# Reshaping a minibinder against a DUF5063 domain-containing protein

A phenylalanine sits beside a pair of tryptophans on a helix of our target, a DUF5063 domain-containing protein. A loop rich in proline and aspartate runs past this aromatic patch, and charged helical residues extend the site. The binder is an 81-residue miniprotein that meets this surface with two helices.

Target sequence: MGEQPLPGPAAAEPVGPELAALAAGTAAGARAYLSTVTEVATGRMDSTALSVLLLAVSQALLSGAHLGAVADVVPARRFEPDAGPDPDVDPVRAGLANVLDGLDDYADVVDPLTDAKLVRGALSDDLASVAADLEHGLRHFERGDVTEALWWWQFSYLSSWGSRASAALRVLQSLLAHLRLDVDAEVVADAEFDALHP

Starting binder: MTRAEKLKHYYFLAFEKLKKYKKELDEVIEEMEKNAGDEEKSKELYKKYRHAKRKVDTYAHMVLWFGKIWKKAEKEEAAAQ

Here is the predicted structure of the unmutated complex.
Amino acid sequence: MGEQPLPGPAAAEPVGPELAALAAGTAAGARAYLSTVTEVATGRMDSTALSVLLLAVSQALLSGAHLGAVADVVPARRFEPDAGPDPDVDPVRAGLANVLDGLDDYADVVDPLTDAKLVRGALSDDLASVAADLEHGLRHFERGDVTEALWWWQFSYLSSWGSRASAALRVLQSLLAHLRLDVDAEVVADAEFDALHP
Amino acid sequence: MTRAEKLKHYYFLAFEKLKKYKKELDEVIEEMEKNAGDEEKSKELYKKYRHAKRKVDTYAHMVLWFGKIWKKAEKEEAAAQ
């Protein structure tokens, strides 16, 4: 008679309660991000797409900041960074590129600390890359490999998706600001003229 | 297996993956050069390029990360002697 009823005591040593809560919270955030960008990629979200993406990226970065606040997590039982075939995020990337047509390209630097050369980025690439990294950690988490999921999310936050999400955040906020604050220069000039000549 | 020995093993696993994907990246770049005039083929190859490049970047960072913590663990274990 096996020991009942420990839920998948699986191969992993239990994490402490703070890391367990972090992993569950990160998993929930990863699922929400994936659901959101996939829905936006369908092209069925009209004028709300930028605000929805900005919120999704902001929430993912909050999860990343929590991951960055804890000590380095090391895989406990096994090291298998590929938890199966890579997520195929190209449909999400392509859908986002279509939704962001004309708004997708932006200028950035290679590394704000060490290399200020200009490069071109694409929001659709950034958002899909973040999705791939978050999904990879979810595969570990769904198998019960909590330490491996935390390790992957933390490692990839520091090495990849954190910087890509941060770049996307800045660009999405700028796009929103341009759409909300830009006014037709002729309209402004006419309003000033009218105010001066009642 | 000590912590340092485990981390050394992970370093070499990541390094083997890096070599594999660097080879795939080089092969895709070569194919893209051979097919530069073929618009349909170039689109297909660029998709493969993105995949290979992502894997190379991931494993390059992983090699550096495991290398660092492996050496740290060796120092700690030596100091405990």

Every structure and binding outcome here is computed, and none is measured. Each mutant is made from the running best, initially the starting binder, and compared with it. In the text, residues numbered below 70 are the binder's, and higher numbers are the target's.

## Lys17Leu and Phe66Tyr

Lys17, on helix 1, forms a salt bridge with Asp82. Phe66, on helix 2, rests against Pro75, Phe79 and Trp151. Predicted affinity following Lys17Leu and Phe66Tyr turns out higher, and both are carried forward.

Leu17 lies against Pro81 and Asp82, Tyr66 keeps Phe79, and Arg54 gains a salt bridge to Asp86. Covering the proline with a nonpolar side chain may help, but the two replacements cannot be separated.

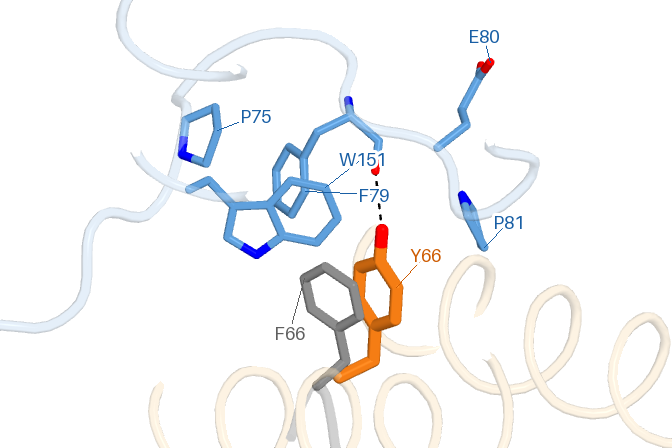
Phe66Tyr near target Phe79, Pro81 and Trp151, with the old side chain gray, the new one orange and target residues blue. The close-ups each come from a single predicted structure, whose polar contacts are dashed; the discussion ignores those that don't recur across predictions.

## Ala14Arg and Lys68Gly

Ala14 has no steady contact, while Lys68 pairs with Asp72. Carrying Ala14Arg and Lys68Gly, the binder is expected to attach far less firmly.

Arg14 reaches Pro81, which Met62 loses, and Gly68 gives up the salt bridge. Arginine may crowd the loop, and glycine may loosen helix 2.

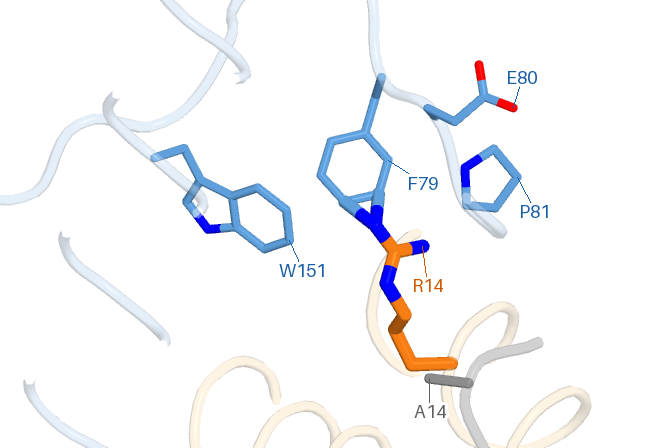
Ala14Arg near target Phe79, Glu80, Pro81 and Trp151.

## Met62Phe

Met62, on helix 2, nestles among Pro81, Trp151 and Phe155. In predicted binding, the Met62Phe mutant is severely impaired.

No reliable bound arrangement emerges. Both side chains are hydrophobic, so shape is the likely problem: methionine can bend between the target's rings, whereas phenylalanine is broad and rigid.

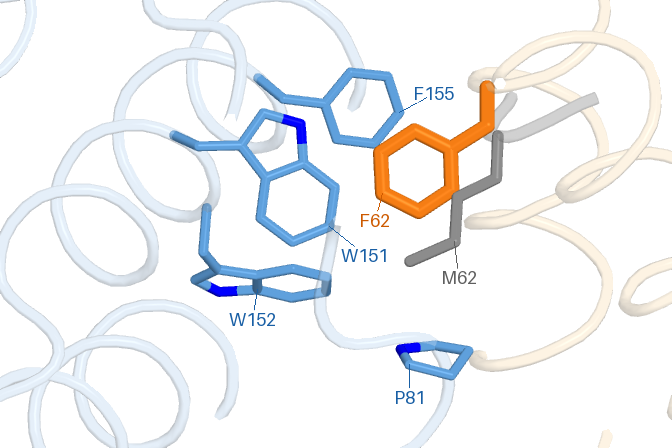
Met62Phe near target Pro81, Trp151, Trp152 and Phe155.

## His61Gln

Next door, His61 touches Phe155 and Ser159. His61Gln is predicted to disfavor binding.

Gln61 touches the same residues, so the contacts alone do not explain the loss. A flat imidazole ring may suit Phe155 better than a flexible amide.

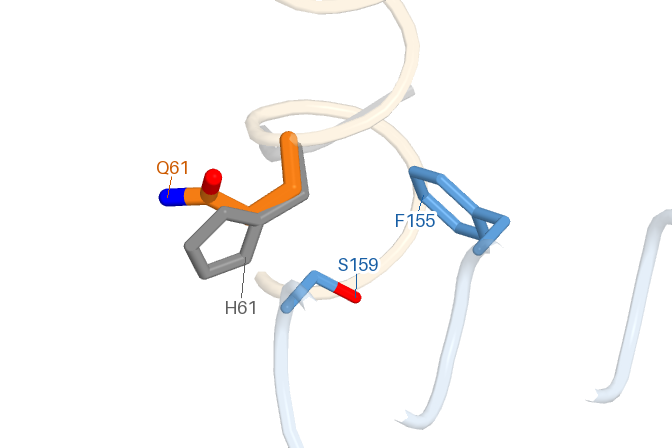
His61Gln beside target Phe155 and Ser159.

## Trp65Lys

Trp65, further along helix 2, covers Val74, Trp151 and Phe155. Following Trp65Lys, the target is predicted to be bound worse than by the running best.

Lys65 keeps Phe155 and pairs with Asp72, but Lys68 loses its own bridge to that aspartate. The salt bridge thus merely changes hands, probably a poor return for giving up the indole's broad nonpolar cover.

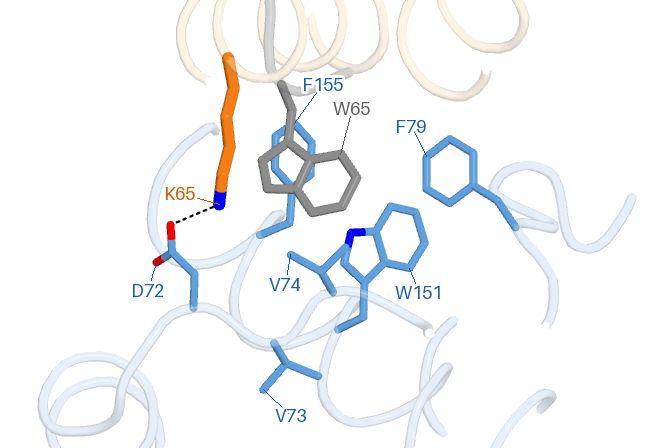
Trp65Lys near target Asp72, Val74, Trp151 and Phe155.

## Thr58Met

Thr58, on helix 2, sits against Trp152. Thr58Met sends computed binding sharply down from the running best.

Met58 still touches Trp152, and no change of partners accounts for the drop. The space may accommodate only a short side chain.

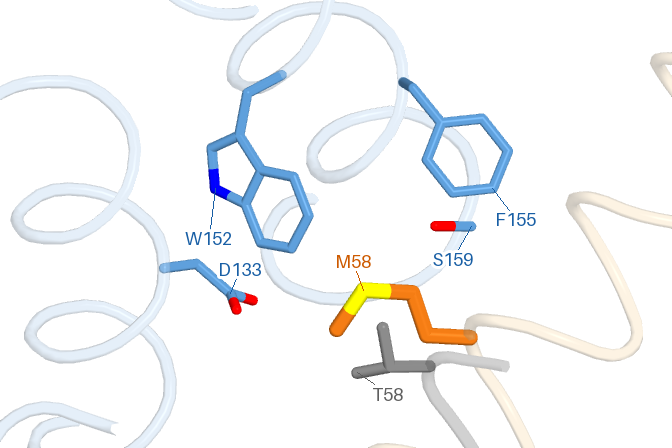
Thr58Met near target Asp133, Trp152, Phe155 and Ser159.

## Leu17Asp, Arg54Lys and Tyr59Asn

Leu17 touches Pro81 and Asp82. Arg54 bridges Asp86 and Asp133 and hydrogen-bonds to Ser129. Tyr59 lies against Pro81 and bonds to its backbone. Predicted affinity following these three replacements turns out much lower.

The binder shifts. Asp17 pairs with Arg78, Lys54 retains only Asp133, and Asn59 has no steady partner. Lysine cannot match arginine's spread of hydrogen-bond donors, and Pro81 loses cover; either could contribute.

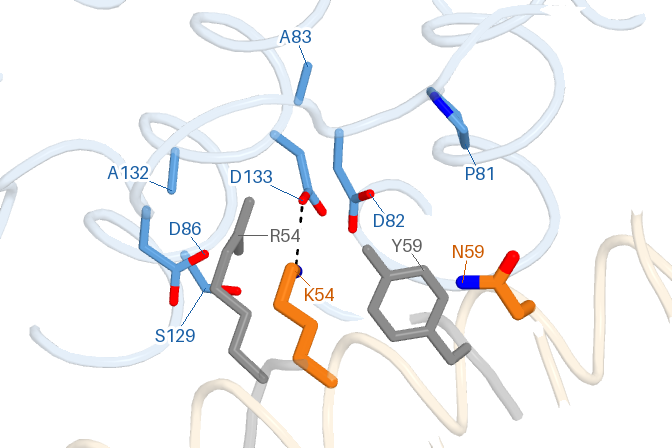
Arg54Lys and Tyr59Asn near target Pro81, Asp86, Ser129 and Asp133.

## Ala14Val, Met62Trp and Trp65Ile

Ala14 makes no lasting contact, while Met62 and Trp65 share Trp151 and Phe155. With valine, tryptophan and isoleucine in these respective places, the binder is expected to hold much less firmly.

It moves on the target, and Thr58 leaves Trp152. Val14 finds no partner, Trp62 meets Trp152 and Phe155, and Ile65 keeps only Phe155. Neither reaches Trp151, suggesting that the placement of hydrophobic bulk matters.

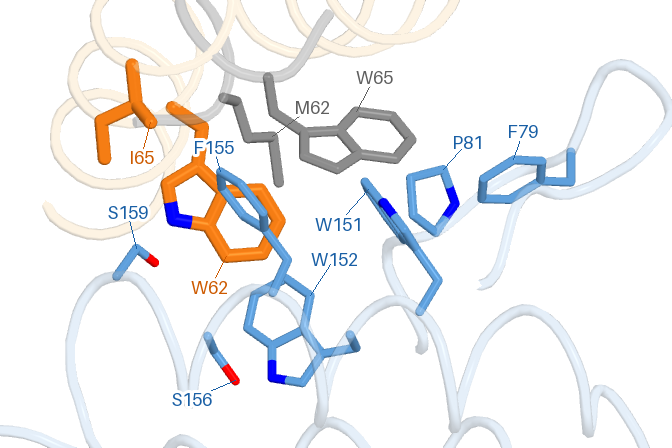
Met62Trp and Trp65Ile near target Trp151, Trp152 and Phe155.

## Leu13Glu

Leu13, on helix 1, touches Pro81 in the running best. The Leu13Glu mutant is impaired in modelled binding.

Glu13 touches Phe79 instead, while the Lys68–Asp72 and Ile69–Val74 contacts disappear. A carboxylate probably fits poorly beside these nonpolar rings in an already acidic loop.

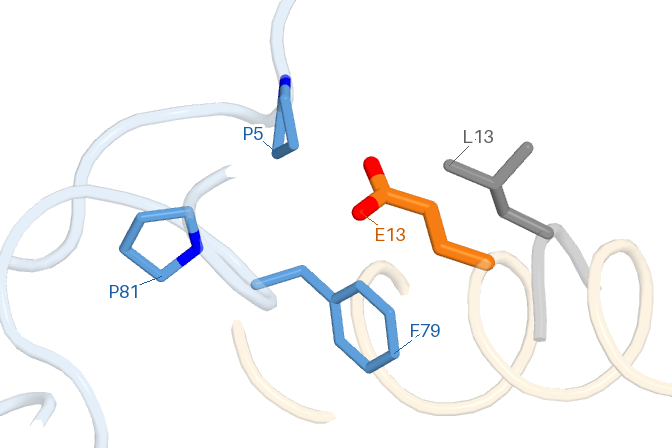
Leu13Glu near target Pro5, Phe79 and Pro81.

## Lys55Tyr

Lys55, on helix 2, forms a salt bridge with Asp86 and a hydrogen bond to the Gly84 backbone. Lys55Tyr is computed to disfavor binding.

Tyr55 lies against Asp86 and bonds to its backbone, but offers no charge. This acidic stretch appears to prefer a positive partner.

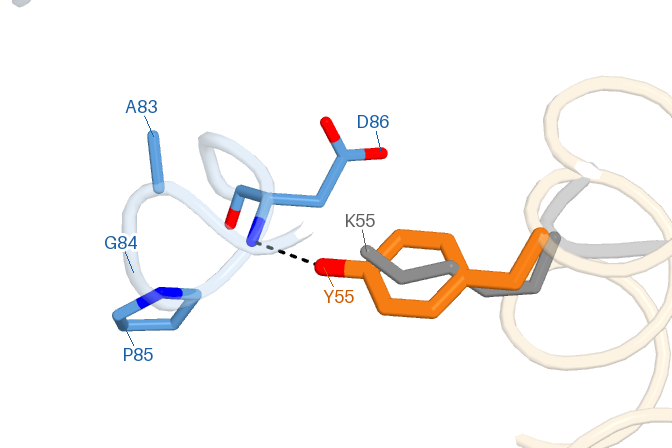
Lys55Tyr beside target Ala83, Gly84, Pro85 and Asp86.

## Leu17Ile, Lys47Tyr and Met62Trp

Leu17 touches Pro81 and Asp82, Lys47 leans on Asp90, and Met62 sits between the loop and the aromatic patch. After these three replacements, the target is predicted to be bound far worse than by the running best.

The binder docks differently, with Ile17 at Trp152 and Phe155, Tyr47 at Arg93, and Trp62 at Ser159. The cause is not isolated, although a large ring at position 62 again accompanies a disrupted fit.

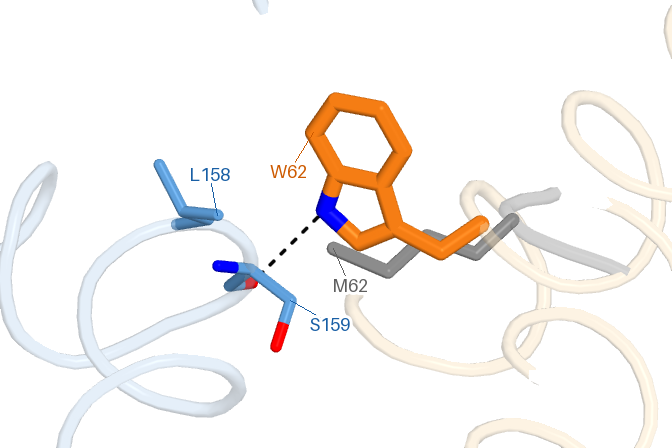
Met62Trp near target Leu158 and Ser159, with the old binder laid onto the new pose.

## Arg50Tyr

Arg50, on helix 2, pairs with Asp90 but also presses against the like-charged Arg93. Arg50Tyr moves predicted binding up, and this mutant becomes the running best.

Tyr50 lies against Arg93 and Asp125 and hydrogen-bonds to the backbone of Asp125 and Ser129. Nearby, Tyr46 now engages Asp125, while on helix 1 Leu7 reaches Phe79. Relief of charge repulsion, together with these new contacts, plausibly outweighs the lost salt bridge.

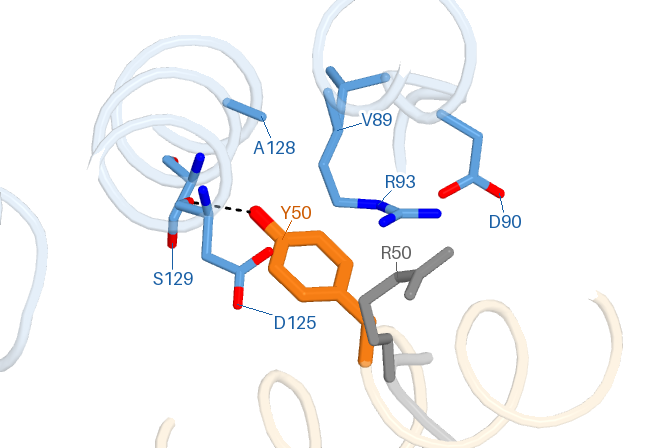
Arg50Tyr near target Asp90, Arg93, Asp125 and Ser129.

## Leu7Glu, Ala14Lys and Lys68Leu

In the running best, Leu7 touches Phe79, Ala14 touches Pro81, and Lys68 pairs with Asp72. Computed affinity following these three replacements turns out far lower.

The model cannot place the binder with confidence. Putting charges beside the loop's nonpolar rings may be costly, as may removing the partner of Asp72.

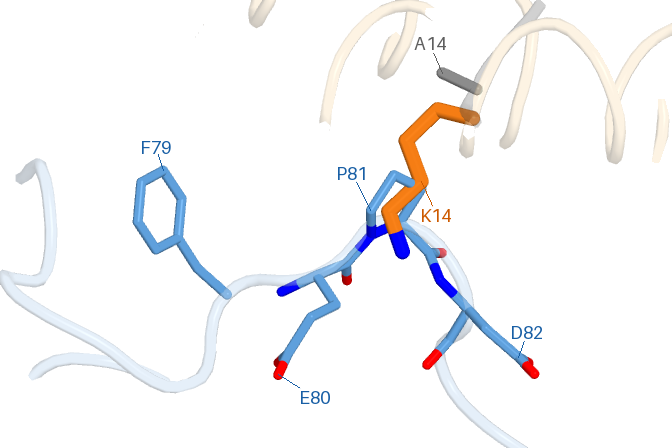
Ala14Lys near target Phe79, Glu80, Pro81 and Asp82, with the mutant laid onto the earlier design's pose.

## Lys6Leu, His9Glu and Tyr66Phe

Lys6 hydrogen-bonds to the Ala76 backbone, and His9 has no steady partner. Tyr66 touches Phe79 and Pro81 and bonds to the Phe79 backbone. Carrying these three replacements, the binder is expected to attach more firmly, and all are kept.

Leu6 lies along Arg78 while Glu9 forms a salt bridge with it, a sensible pairing for arginine's nonpolar stem and charged tip. Phe66 keeps both ring contacts, and Arg3 and Tyr10 take over the backbone bonds to Ala76 and Phe79, respectively. The hydroxyl at position 66 thus seems dispensable here, though no single replacement can claim the gain.

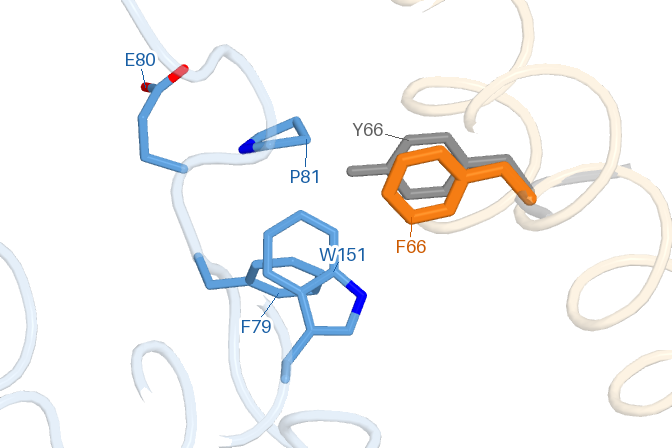
Tyr66Phe near target Phe79, Glu80, Pro81 and Trp151.

## Tyr50Asn, Tyr59Gln and Trp65Lys

Tyr50 engages Arg93, Asp125 and Ser129. Tyr59 now bonds to Asp82 and the Ala83 backbone, and Trp65 covers Val74, Trp151 and Phe155. With all three replaced, the mutant is greatly impaired in predicted binding.

No dependable complex is found. Losing aromatic surface across the interface is a likely cause; Trp65Lys was already unfavorable alone.

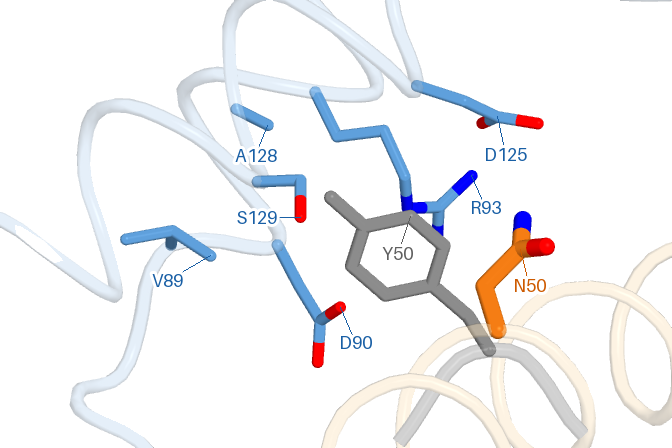
Tyr50Asn near target Arg93, Asp125 and Ser129, with the mutant laid onto the earlier design's pose.

## Tyr10Phe, Tyr46Glu and Asp57Asn

Tyr10 touches Phe79 and Pro81 and bonds to the Phe79 backbone. Tyr46 touches Arg93 and bonds to Asp125, while Asp57 only grazes Arg164. Together, these replacements are predicted to disfavor binding strongly.

Phe10 keeps its ring contacts and adds Arg78, but loses the hydrogen bond. Asn57 brushes Ser159 and Ser160. Glu46 has no steady partner, and Tyr50 no longer rests on Arg93 or Asp125, suggesting that Tyr46 helps seat it.

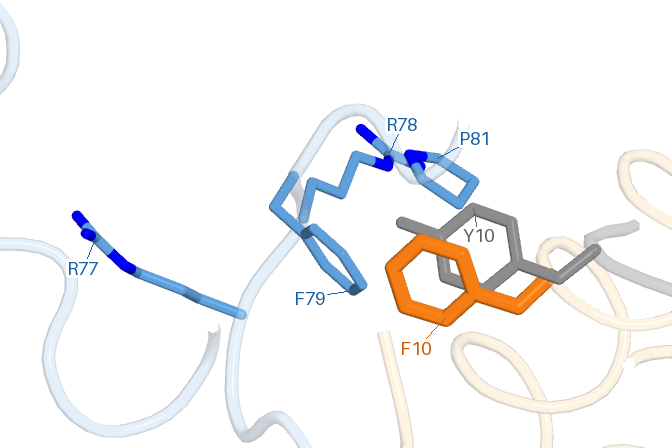
Tyr10Phe near target Arg77, Arg78, Phe79 and Pro81.

## What the target asks of a binder

The overall best design carries Lys6Leu, His9Glu, Lys17Leu and Arg50Tyr, with position 66 back to phenylalanine. Its interface is confidently modelled, and its predicted binding is far better than the starting binder's.

Final binder: MTRAELLKEYYFLAFELLKKYKKELDEVIEEMEKNAGDEEKSKELYKKYYHAKRKVDTYAHMVLWFGKIWKKAEKEEAAAQ

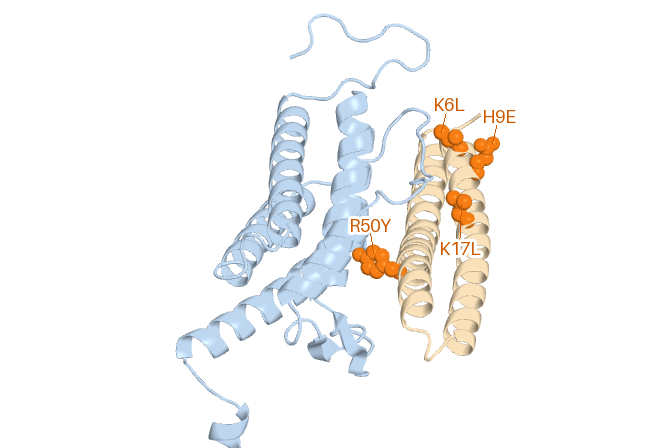
The final complex, with the target pale blue, the binder pale orange and side chains that differ from the start as orange spheres.

At the aromatic patch, the predictions favor compact Thr58, flexible Met62 and the rings of His61 and Trp65. Along the loop, they favor nonpolar Leu13 and positive Lys55. Beside Arg93, they favor tyrosine over arginine at position 50.

Other preferences rest on combined replacements and are less certain: Leu6 and Glu9 at Arg78; Tyr10, Leu17, Tyr59 and an aromatic residue at 66 along the loop; a small residue at 14; Tyr46 at Asp125; and Arg54 between Asp86 and Asp133.

The predictions argue against extra bulk at 58, large rings at 62, charge at 13 or 65, and stripping away the tyrosines. They favor salt bridges that complement close packing rather than displace it.